# Reviewing an antibody Fv against HicA

The target is HicA from Gammaproteobacteria, the toxin of a bacterial toxin-antitoxin pair.

HicA sequence: MSKIDKVIQKMRDNPRDWKLDSLEVIAKRFDIQVRKSGGSHAVFMHKDSNIVVTIPAKRPIKAVYIYQFLVLLDDIGA

Starting Fv: VH: EVQLVQSGAEVKKPGASVKVSCKASGYNFTRYPIHWVRQAPGQGLEWIGYIYPYAGDPTYRRKFQGRVTMTADTSTSTVYMELSSLRSEDTAVYYCARDLTISSPFIALGYWGQGTLVTVSS VL: DVQVTQSPSSLSASVGDRVTITCRSSQSITDSDGIKYLSWYLHKPGKAPQLLIYEASNRASGVPDRFSGSGSGTDFTLTISSLQPEDFATYYCQQSYDDILTFGQGTKVEIK

Folding the sequences together gives this model.
């Protein structure tokens, strides 16, 4: 189990207190495109999924958005 | 096709509890939140809260905190809403509803169950 | 919680009329990226509510193009360009800012 796989497992176990930066690190590892328009949200998408996840940049990230990010990871097999 | 099928009508006495079920089909059950919305006679729509079946994690509107419990059973693709300490003003049609999309932070309820009438009478 | 108020509470109109319903929120429900946290529903007695418009202006699948939505900030409008007999119903706006949902009080549209 890689270090990133352990981080993802921690996220599945507790979706609270995550930073947008942590999501971006995971996204880079799995070739998830990240678009930040300079506004209030970051958009995560992957070429092999029709799931698009839009996450408010406002801290703290609510658990509902962490669940949506994990749904995207599951869809792409991460 | 997305379908939400609810349990049948209930008649309860004040002080009792009611548990309404909502069976989902036609999509990946854990992917989307399920909301509960009610309408009392002569009243508008009132949101109660939602549960995210991915982790069985509910969020309740403050008014209902302490009286409502939402649970999800992924093996049967079914959400339950239990309302306790019933009063006559809890008489309403209760709907389950699913988010249209998870791709945006706005919440729009795109798919609805048929509704469950709960009558609380003394 | 953000409250939304509809106007009018009820109206009577004839088939073919243009109908406009407004929804005003107690604070802005449009964020800095332009996401608009407002949806519109149609509700008939004995039926489940039906989503008409999401994110202020997008028609849900299967909704006729006589239904349109507009607005931003605190002021939103649902327009029915040519009222049909099947459009008599109660219409609700709904906001979802900060993941809390509230509905307007409803607007009952009656056909003359």
């Amino acid at each position: 189990m890689s270090k990133i796989d352990k981080v993802i497992q921690k996220m599945r176990d507790n979706p609270r207190d995550w930073k947008l930066d942590s999501l971006e690190v995971i996204a880079k590892r799995f070739d998830i495109q990240v678009r930040k328009s300079g506004g209030s949200h970051a958009v995560f998408m992957h070429k092999d999924s029709n799931i698009v996840v839009t996450i408010p940049a406002k801290r703290p990230i609510k658990a509902v958005y962490i669940y949506q990010f994990l749904v995207l990871l599951d869809d792409i097999g991460a | 096709e997305v379908q939400l099928v609810q349990s049948g009508a209930e008649v309860k006495k004040p002080g009792a509890s009611v548990k309404v079920s909502c069976k989902a089909s036609g999509y990946n059950f854990t992917r989307y939140p399920i909301h509960w919305v009610r309408q009392a006679p002569g009243q508008g729509l009132e949101w109660i809260g939602y549960i995210y079946p991915y982790a069985g994690d509910p969020t309740y509107r403050r008014k209902f905190q302490g009286r409502v419990t939402m649970t999800a059973d992924t093996s049967t693709s079914t959400v339950y809403m239990e309302l306790s300490s019933l009063r006559s003003e809890d008489t309403a049609v209760y709907y389950c509803a699913r988010d249209l999309t998870i791709s945006s932070p706005f919440i729009a309820l795109g798919y609805w169950g048929q509704g469950t009438l709960v009558t609380v009478s003394s | 919680d953000v409250q939304v108020t509809q106007s009018p509470s009820s109206l009577s109109a004839s088939v073919g009329d243009r109908v406009t319903i407004t929804c005003r929120s107690s604070q802005s429900i449009t964020d800095s990226d332009g996401i608009k946290y407002l949806s519109w529903y149609l509700h008939k007695p004995g039926k489940a509510p039906q989503l008409l418009i999401y994110e202020a202006s997008n028609r849900a699948s299967g909704v006729p193009d006589r239904f349109s939505g507009s607005g931003s900030g605190t002021d939103f409008t649902l327009t029915i360009s040519s009222l049909q007999p099947e459009d008599f119903a109660t219409y609700y706006c709904q906001q979802s800012y900060d993941d809390i949902l509230t509905f307007g009080q409803g607007t009952k549209v009656e056909i003359k």

The site on HicA includes a helical face carrying V64, Y67, L70 and V71, with K62, D74 and D75 at its ends. It extends across I51 and T54 to a polar patch at S40 and H41.

All structures here are modeled, and every binding effect is a prediction drawn from them, not a measurement. Binder residues carry a VH or VL label, and numbering is sequential along each chain.

## VL I to N at position 35

The takeaway for this swap is that predicted binding holds steady. VL I35 rests against HicA H41, while the polar asparagine only grazes it. Nearby, a hydrogen bond to HicA S40 passes from VL S32 to VL D31, suggesting that the loop can adjust. The starting Fv remains the working design.

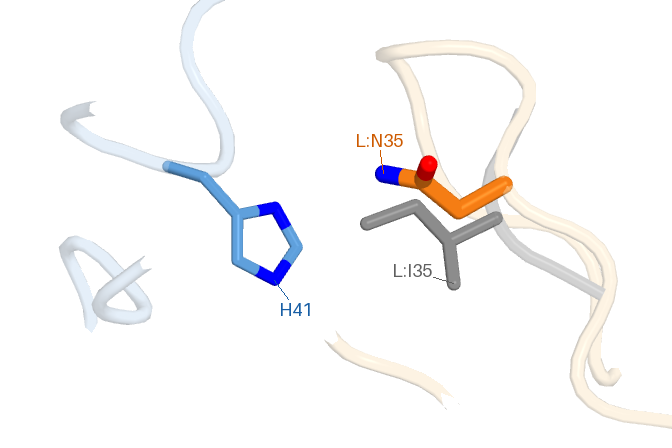
VL I to N at position 35 beside HicA H41, with the old side chain gray, the new one orange and the target blue. Here and below, any dashes link polar atoms that lie close in one sampled model; the text goes by what most predictions agree on, which may be fewer bonds.

## VL S to N at position 32

Introduced into the working design, this swap produces essentially no change in predicted binding and is not kept. VL S32 hydrogen-bonds to HicA S40, whereas asparagine only brushes G38 and S40. That bond appears to contribute little.

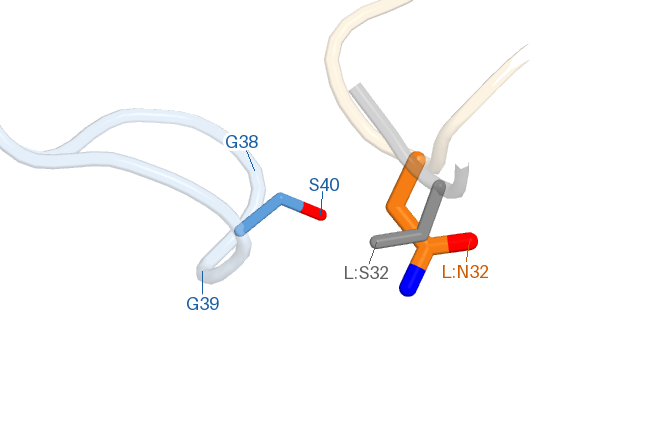
VL S to N at position 32, with HicA G38, G39 and S40.

## VH D to H at position 57

With histidine introduced, predicted affinity falls. VH D57 forms a salt bridge with HicA R16 and both hydrogen-bonds to and lies against Y67. The variant has no reliable modeled pose, so its contacts are unknown. Histidine removes the charge, and its ring may fit too poorly beside Y67 to compensate.

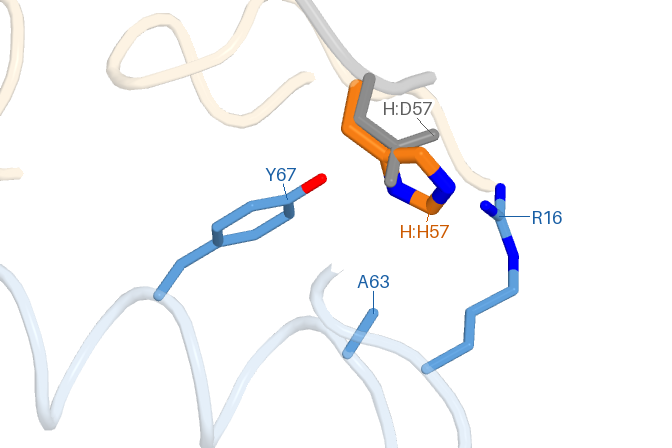
VH D to H at position 57, with HicA R16, A63 and Y67.

## VH D to G at position 57

The glycine swap sharply reduces predicted affinity, and the complex cannot be modeled with confidence. Glycine has no side chain to reach HicA R16 or Y67, and it makes the backbone more flexible. The likely problem is giving up the aspartate's contacts with nothing in return.

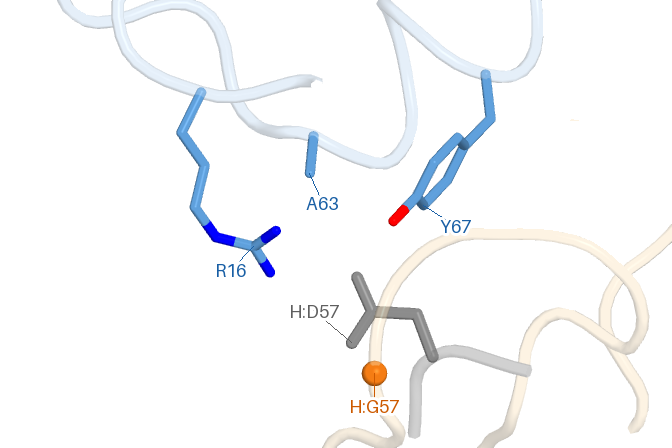
VH D to G at position 57, overlaid on the earlier pose with HicA R16, A63 and Y67.

## VH Y to T at position 52 and S to L at 103; VL D to S at 31 and D to R at 99

In this variant, predicted binding is greatly diminished, with no dependable pose. In the working design, VH Y52 covers HicA V64, Y67 and Q68, and VH S103 hydrogen-bonds to V52 and T54. VL D31 bonds to HicA H41, while VL D99 pairs with K62 and bonds to Y65. An arginine facing K62 plausibly causes repulsion, but the loss cannot be assigned to one swap.

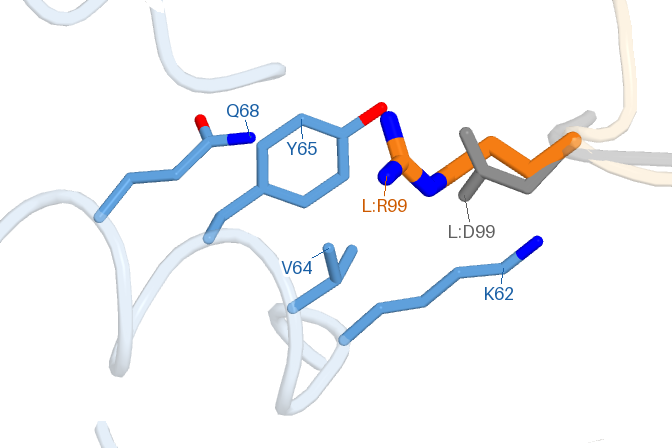
VL D to R at position 99, overlaid on the earlier pose with HicA K62, V64, Y65 and Q68.

## VH Y to E at position 54

The takeaway for glutamate is that predicted binding deteriorates badly. VH Y54 lies against HicA Y67, L70 and V71 and hydrogen-bonds to R12 and D74. The variant's placement is uncertain, but glutamate would remove the ring from a hydrophobic surface and bring negative charge near D74.

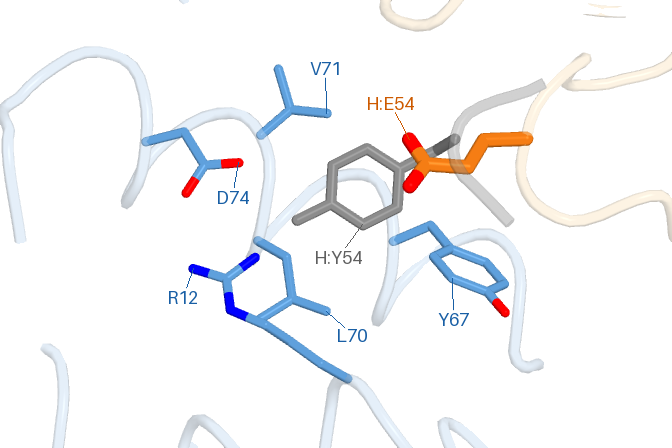
VH Y to E at position 54, with HicA R12, Y67, L70, V71 and D74.

## VH Y to V at position 52, Y to W at 54 and I to Y at 102; VL D to N at 31

Together, these swaps produce a loss in predicted binding. They replace VH Y52 and Y54 on the HicA helix, VH I102 against Q68, and VL D31 at H41. No trustworthy pose emerges. Shrinking one helix-facing side chain while enlarging two others may spoil the fit, though the effects cannot be separated.

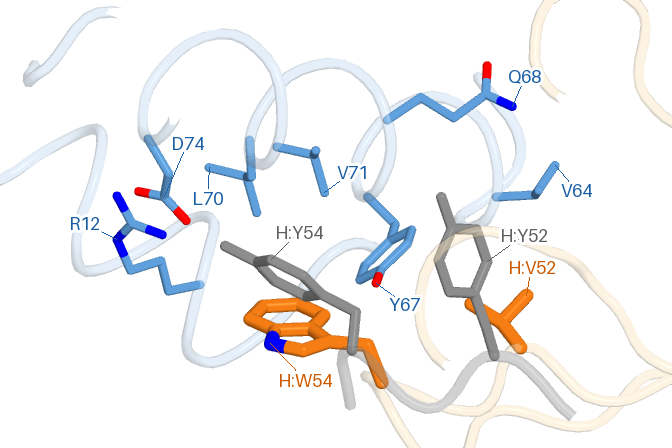
VH Y to W at position 54 and Y to V at 52, with HicA residues including V64, Y67, V71 and D74.

## VH R to Y at position 31

With tyrosine introduced, predicted affinity rises, and this variant becomes the working design. VH R31 touches HicA I51 and V71 and forms a salt bridge with D75. Tyrosine keeps both nonpolar contacts and hydrogen-bonds to D75 instead. Its ring probably suits I51 and V71 better than a flexible, charged chain does. Elsewhere, VH I102 shifts from HicA Q68 to I51, and VH S103 loses its packing against V52 and its backbone bond to T54.

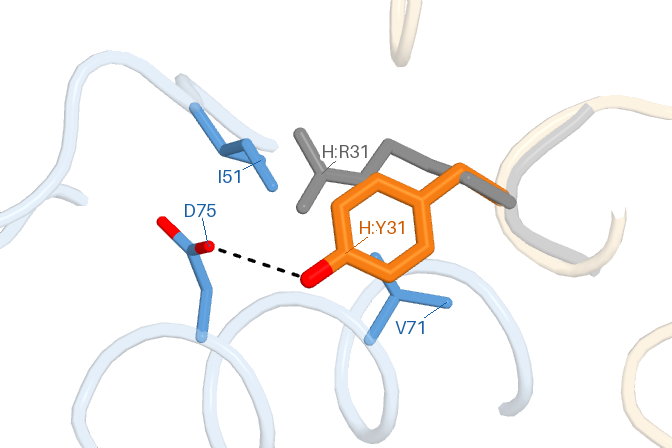
VH R to Y at position 31, with HicA I51, V71 and D75.

## VH Y to W at position 54

On its own, the tryptophan swap greatly reduces predicted affinity and leaves the pose unresolved. An aromatic ring is apparently not enough. Tryptophan may be too bulky for tyrosine's place against HicA Y67, L70 and V71, and it lacks the hydroxyl for bonding to R12 and D74.

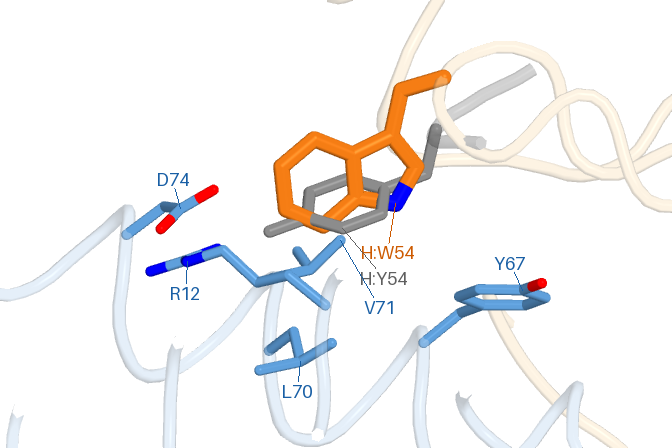
VH Y to W at position 54, overlaid on the earlier pose with HicA R12, Y67, L70, V71 and D74.

## VL D to E at position 31

In the glutamate variant, predicted binding is diminished. VL D31 now only skims HicA S40 and H41, and the longer side chain settles against H41. VL Y97 gains a hydrogen bond to HicA K58, while VL D33 gains contact with S37 but loses its bond to the G38 backbone. These mixed changes do not clearly explain the decline.

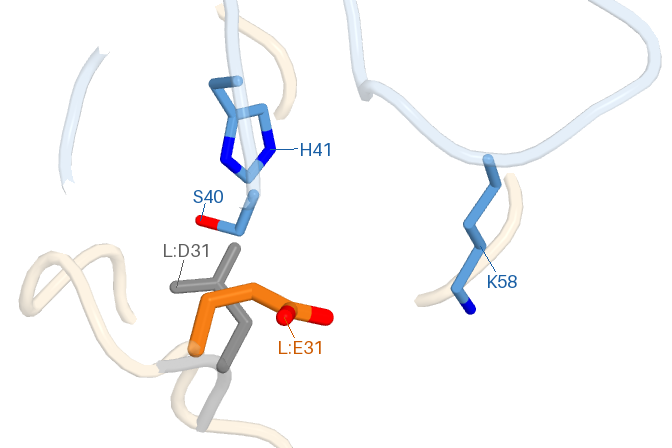
VL D to E at position 31, with HicA S40, H41 and K58.

## VH Y to R at position 31, P to A at 33, Y to L at 52 and D to H at 57

The takeaway for this set is that predicted binding deteriorates severely, with no credible pose. It undoes the favorable VH Y31 and repeats the unfavorable VH H57, both plausible contributors. It also takes the VH Y52 ring off the HicA helix and replaces VH P33, which has no consistent target contact. Each swap's share is unknown.

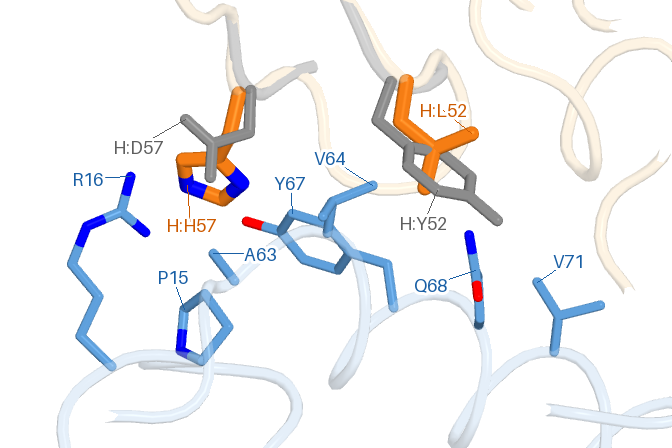
VH D to H at position 57 and Y to L at 52, overlaid on the earlier pose with HicA residues including R16, V64, Y67 and Q68.

## VH Y to V at position 54

Placed in the working design, valine produces a large loss in predicted binding, and the Fv cannot be positioned reliably. Valine is hydrophobic but short, and its side chain cannot hydrogen-bond to HicA R12 or D74. Taken with glutamate and tryptophan, it suggests that this position depends on tyrosine's combination of shape and polar tip.

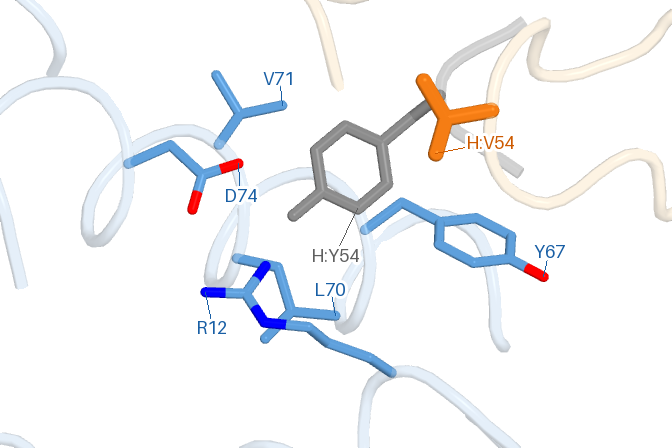
VH Y to V at position 54, overlaid on the earlier pose with HicA R12, Y67, L70, V71 and D74.

## VH Y to L at position 52; VL I to V at 35, N to K at 58 and Y to F at 97

With these swaps introduced, predicted affinity stays about level, and none is carried forward. VH L52 keeps tyrosine's contact with HicA Y67 but loses V64 and Q68. VL V35 scarcely reaches HicA H41, and VL D33 loses a bond to S40. VL positions 58 and 97 have no lasting target contact before or after. Leucine thus seems tolerable at VH 52, at least in this combination.

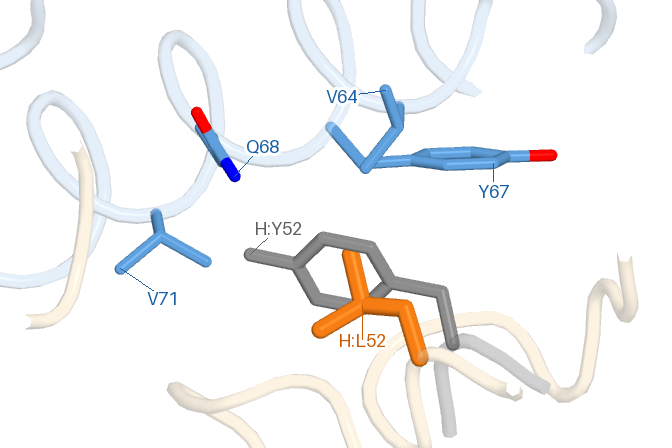
VH Y to L at position 52, with HicA V64, Y67, Q68 and V71.

## VH Y to F at position 52, D to L at 57 and P to T at 58; VL I to N at 35

This combination enhances predicted affinity, and all four swaps enter the working design. VH F52 retains HicA V64, Y67 and Q68 and adds V71. VH L57 gives up the R16 salt bridge and Y67 hydrogen bond, and lies across A63, V64 and Y67. VH T58, like the proline, makes no stable contact. VL N35 loosens the contact with HicA H41, while VL D33 gains a bond to the G39 backbone.

Better hydrophobic coverage of the helix is a reasonable explanation, though no single swap can take the credit. The salt bridge appears dispensable here, perhaps because leucine supplies packing that histidine and glycine cannot.

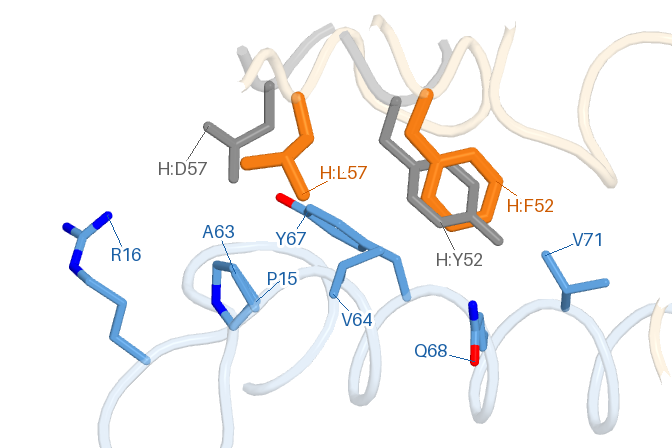
VH Y to F at position 52 and D to L at 57, with HicA residues including R16, A63, V64, Y67 and V71.

## VL D to K at position 33

In the lysine variant, predicted binding is sharply diminished. VL D33 nestles against HicA G38 and S40, hydrogen-bonding to the S40 and H41 side chains and to the backbone of G38, G39 and H41. Lysine touches only S37. It is longer and its charged amine cannot accept hydrogen bonds, which probably explains why the network disappears. New contacts elsewhere, with HicA N50, K62 and V64, do not compensate.

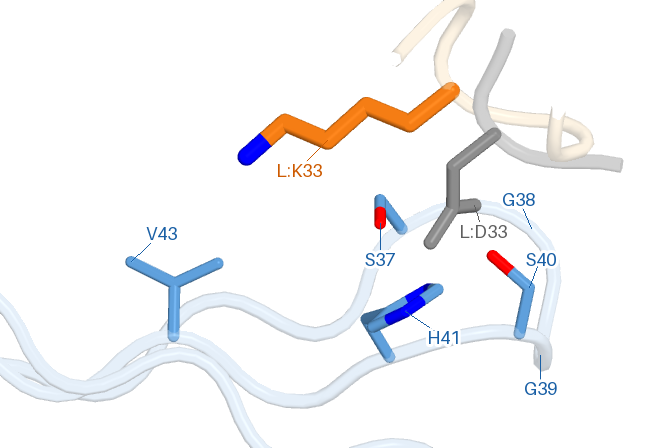
VL D to K at position 33, with HicA S37 through H41 and V43.

## VH D to G at position 99

The takeaway for this swap is that predicted binding improves, and it is kept. Neither residue at VH 99 makes steady contact with HicA. VH F106 gains packing against HicA H41, and VL D33 trades its bonds to the G38, G39 and H41 backbone for one to the S40 backbone. The effect is presumably indirect, with glycine perhaps letting CDR-H3 settle differently.

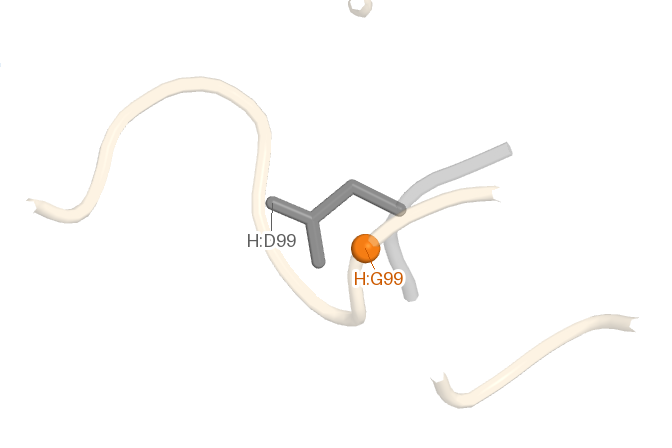
VH D to G at position 99, with no HicA residue close enough to draw.

## The final design

This last variant is the best overall, with a confidently modeled interface and far better predicted binding than the start. It carries VH Y31, F52, L57, T58 and G99, plus VL N35.

Final Fv: VH: EVQLVQSGAEVKKPGASVKVSCKASGYNFTYYPIHWVRQAPGQGLEWIGYIFPYAGLTTYRRKFQGRVTMTADTSTSTVYMELSSLRSEDTAVYYCARGLTISSPFIALGYWGQGTLVTVSS VL: DVQVTQSPSSLSASVGDRVTITCRSSQSITDSDGNKYLSWYLHKPGKAPQLLIYEASNRASGVPDRFSGSGSGTDFTLTISSLQPEDFATYYCQQSYDDILTFGQGTKVEIK

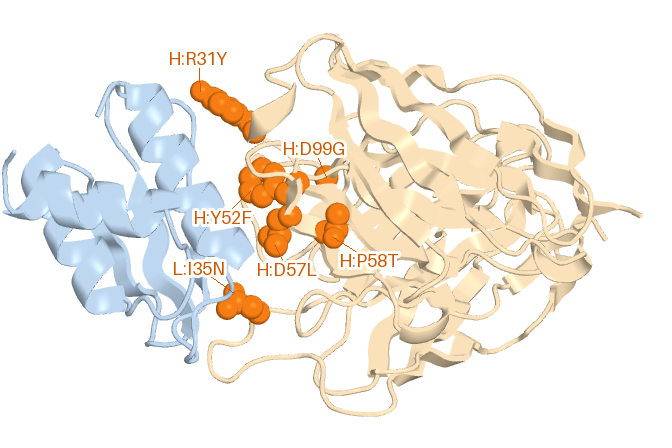
The whole final complex, with HicA pale blue, the Fv pale orange and side chains that differ from the start as orange spheres.

## What HicA wants from a binder

On the HicA helix, the predictions favor hydrophobic coverage with hydroxyls toward the acidic end. VH Y54 covers Y67, L70 and V71 and bonds to D74, while VH Y31 spans I51 and V71 and bonds to D75. Phenylalanine at VH 52 and leucine at VH 57 suit the surface around V64 and Y67, although their support comes from a combined variant.

In CDR-H3, the final model places VH I102, P105 and F106 against HicA I51, Y65 and H41 respectively, with VH S103 bonding to T54 and Q68. Glycine is favored over aspartate at VH 99.

From VL, the predictions favor short polar side chains: D33 at HicA S40, and D98 and D99 at K62. VL N35 and Y37 add hydrogen bonds to HicA H41, though asparagine alone is neutral at VL 35, as it is at VL 32.

They argue against glutamate, tryptophan or valine at VH 54, histidine or glycine at VH 57, glutamate at VL 31 and lysine at VL 33. Positive charge facing HicA K62 is also suspect, but is untested on its own.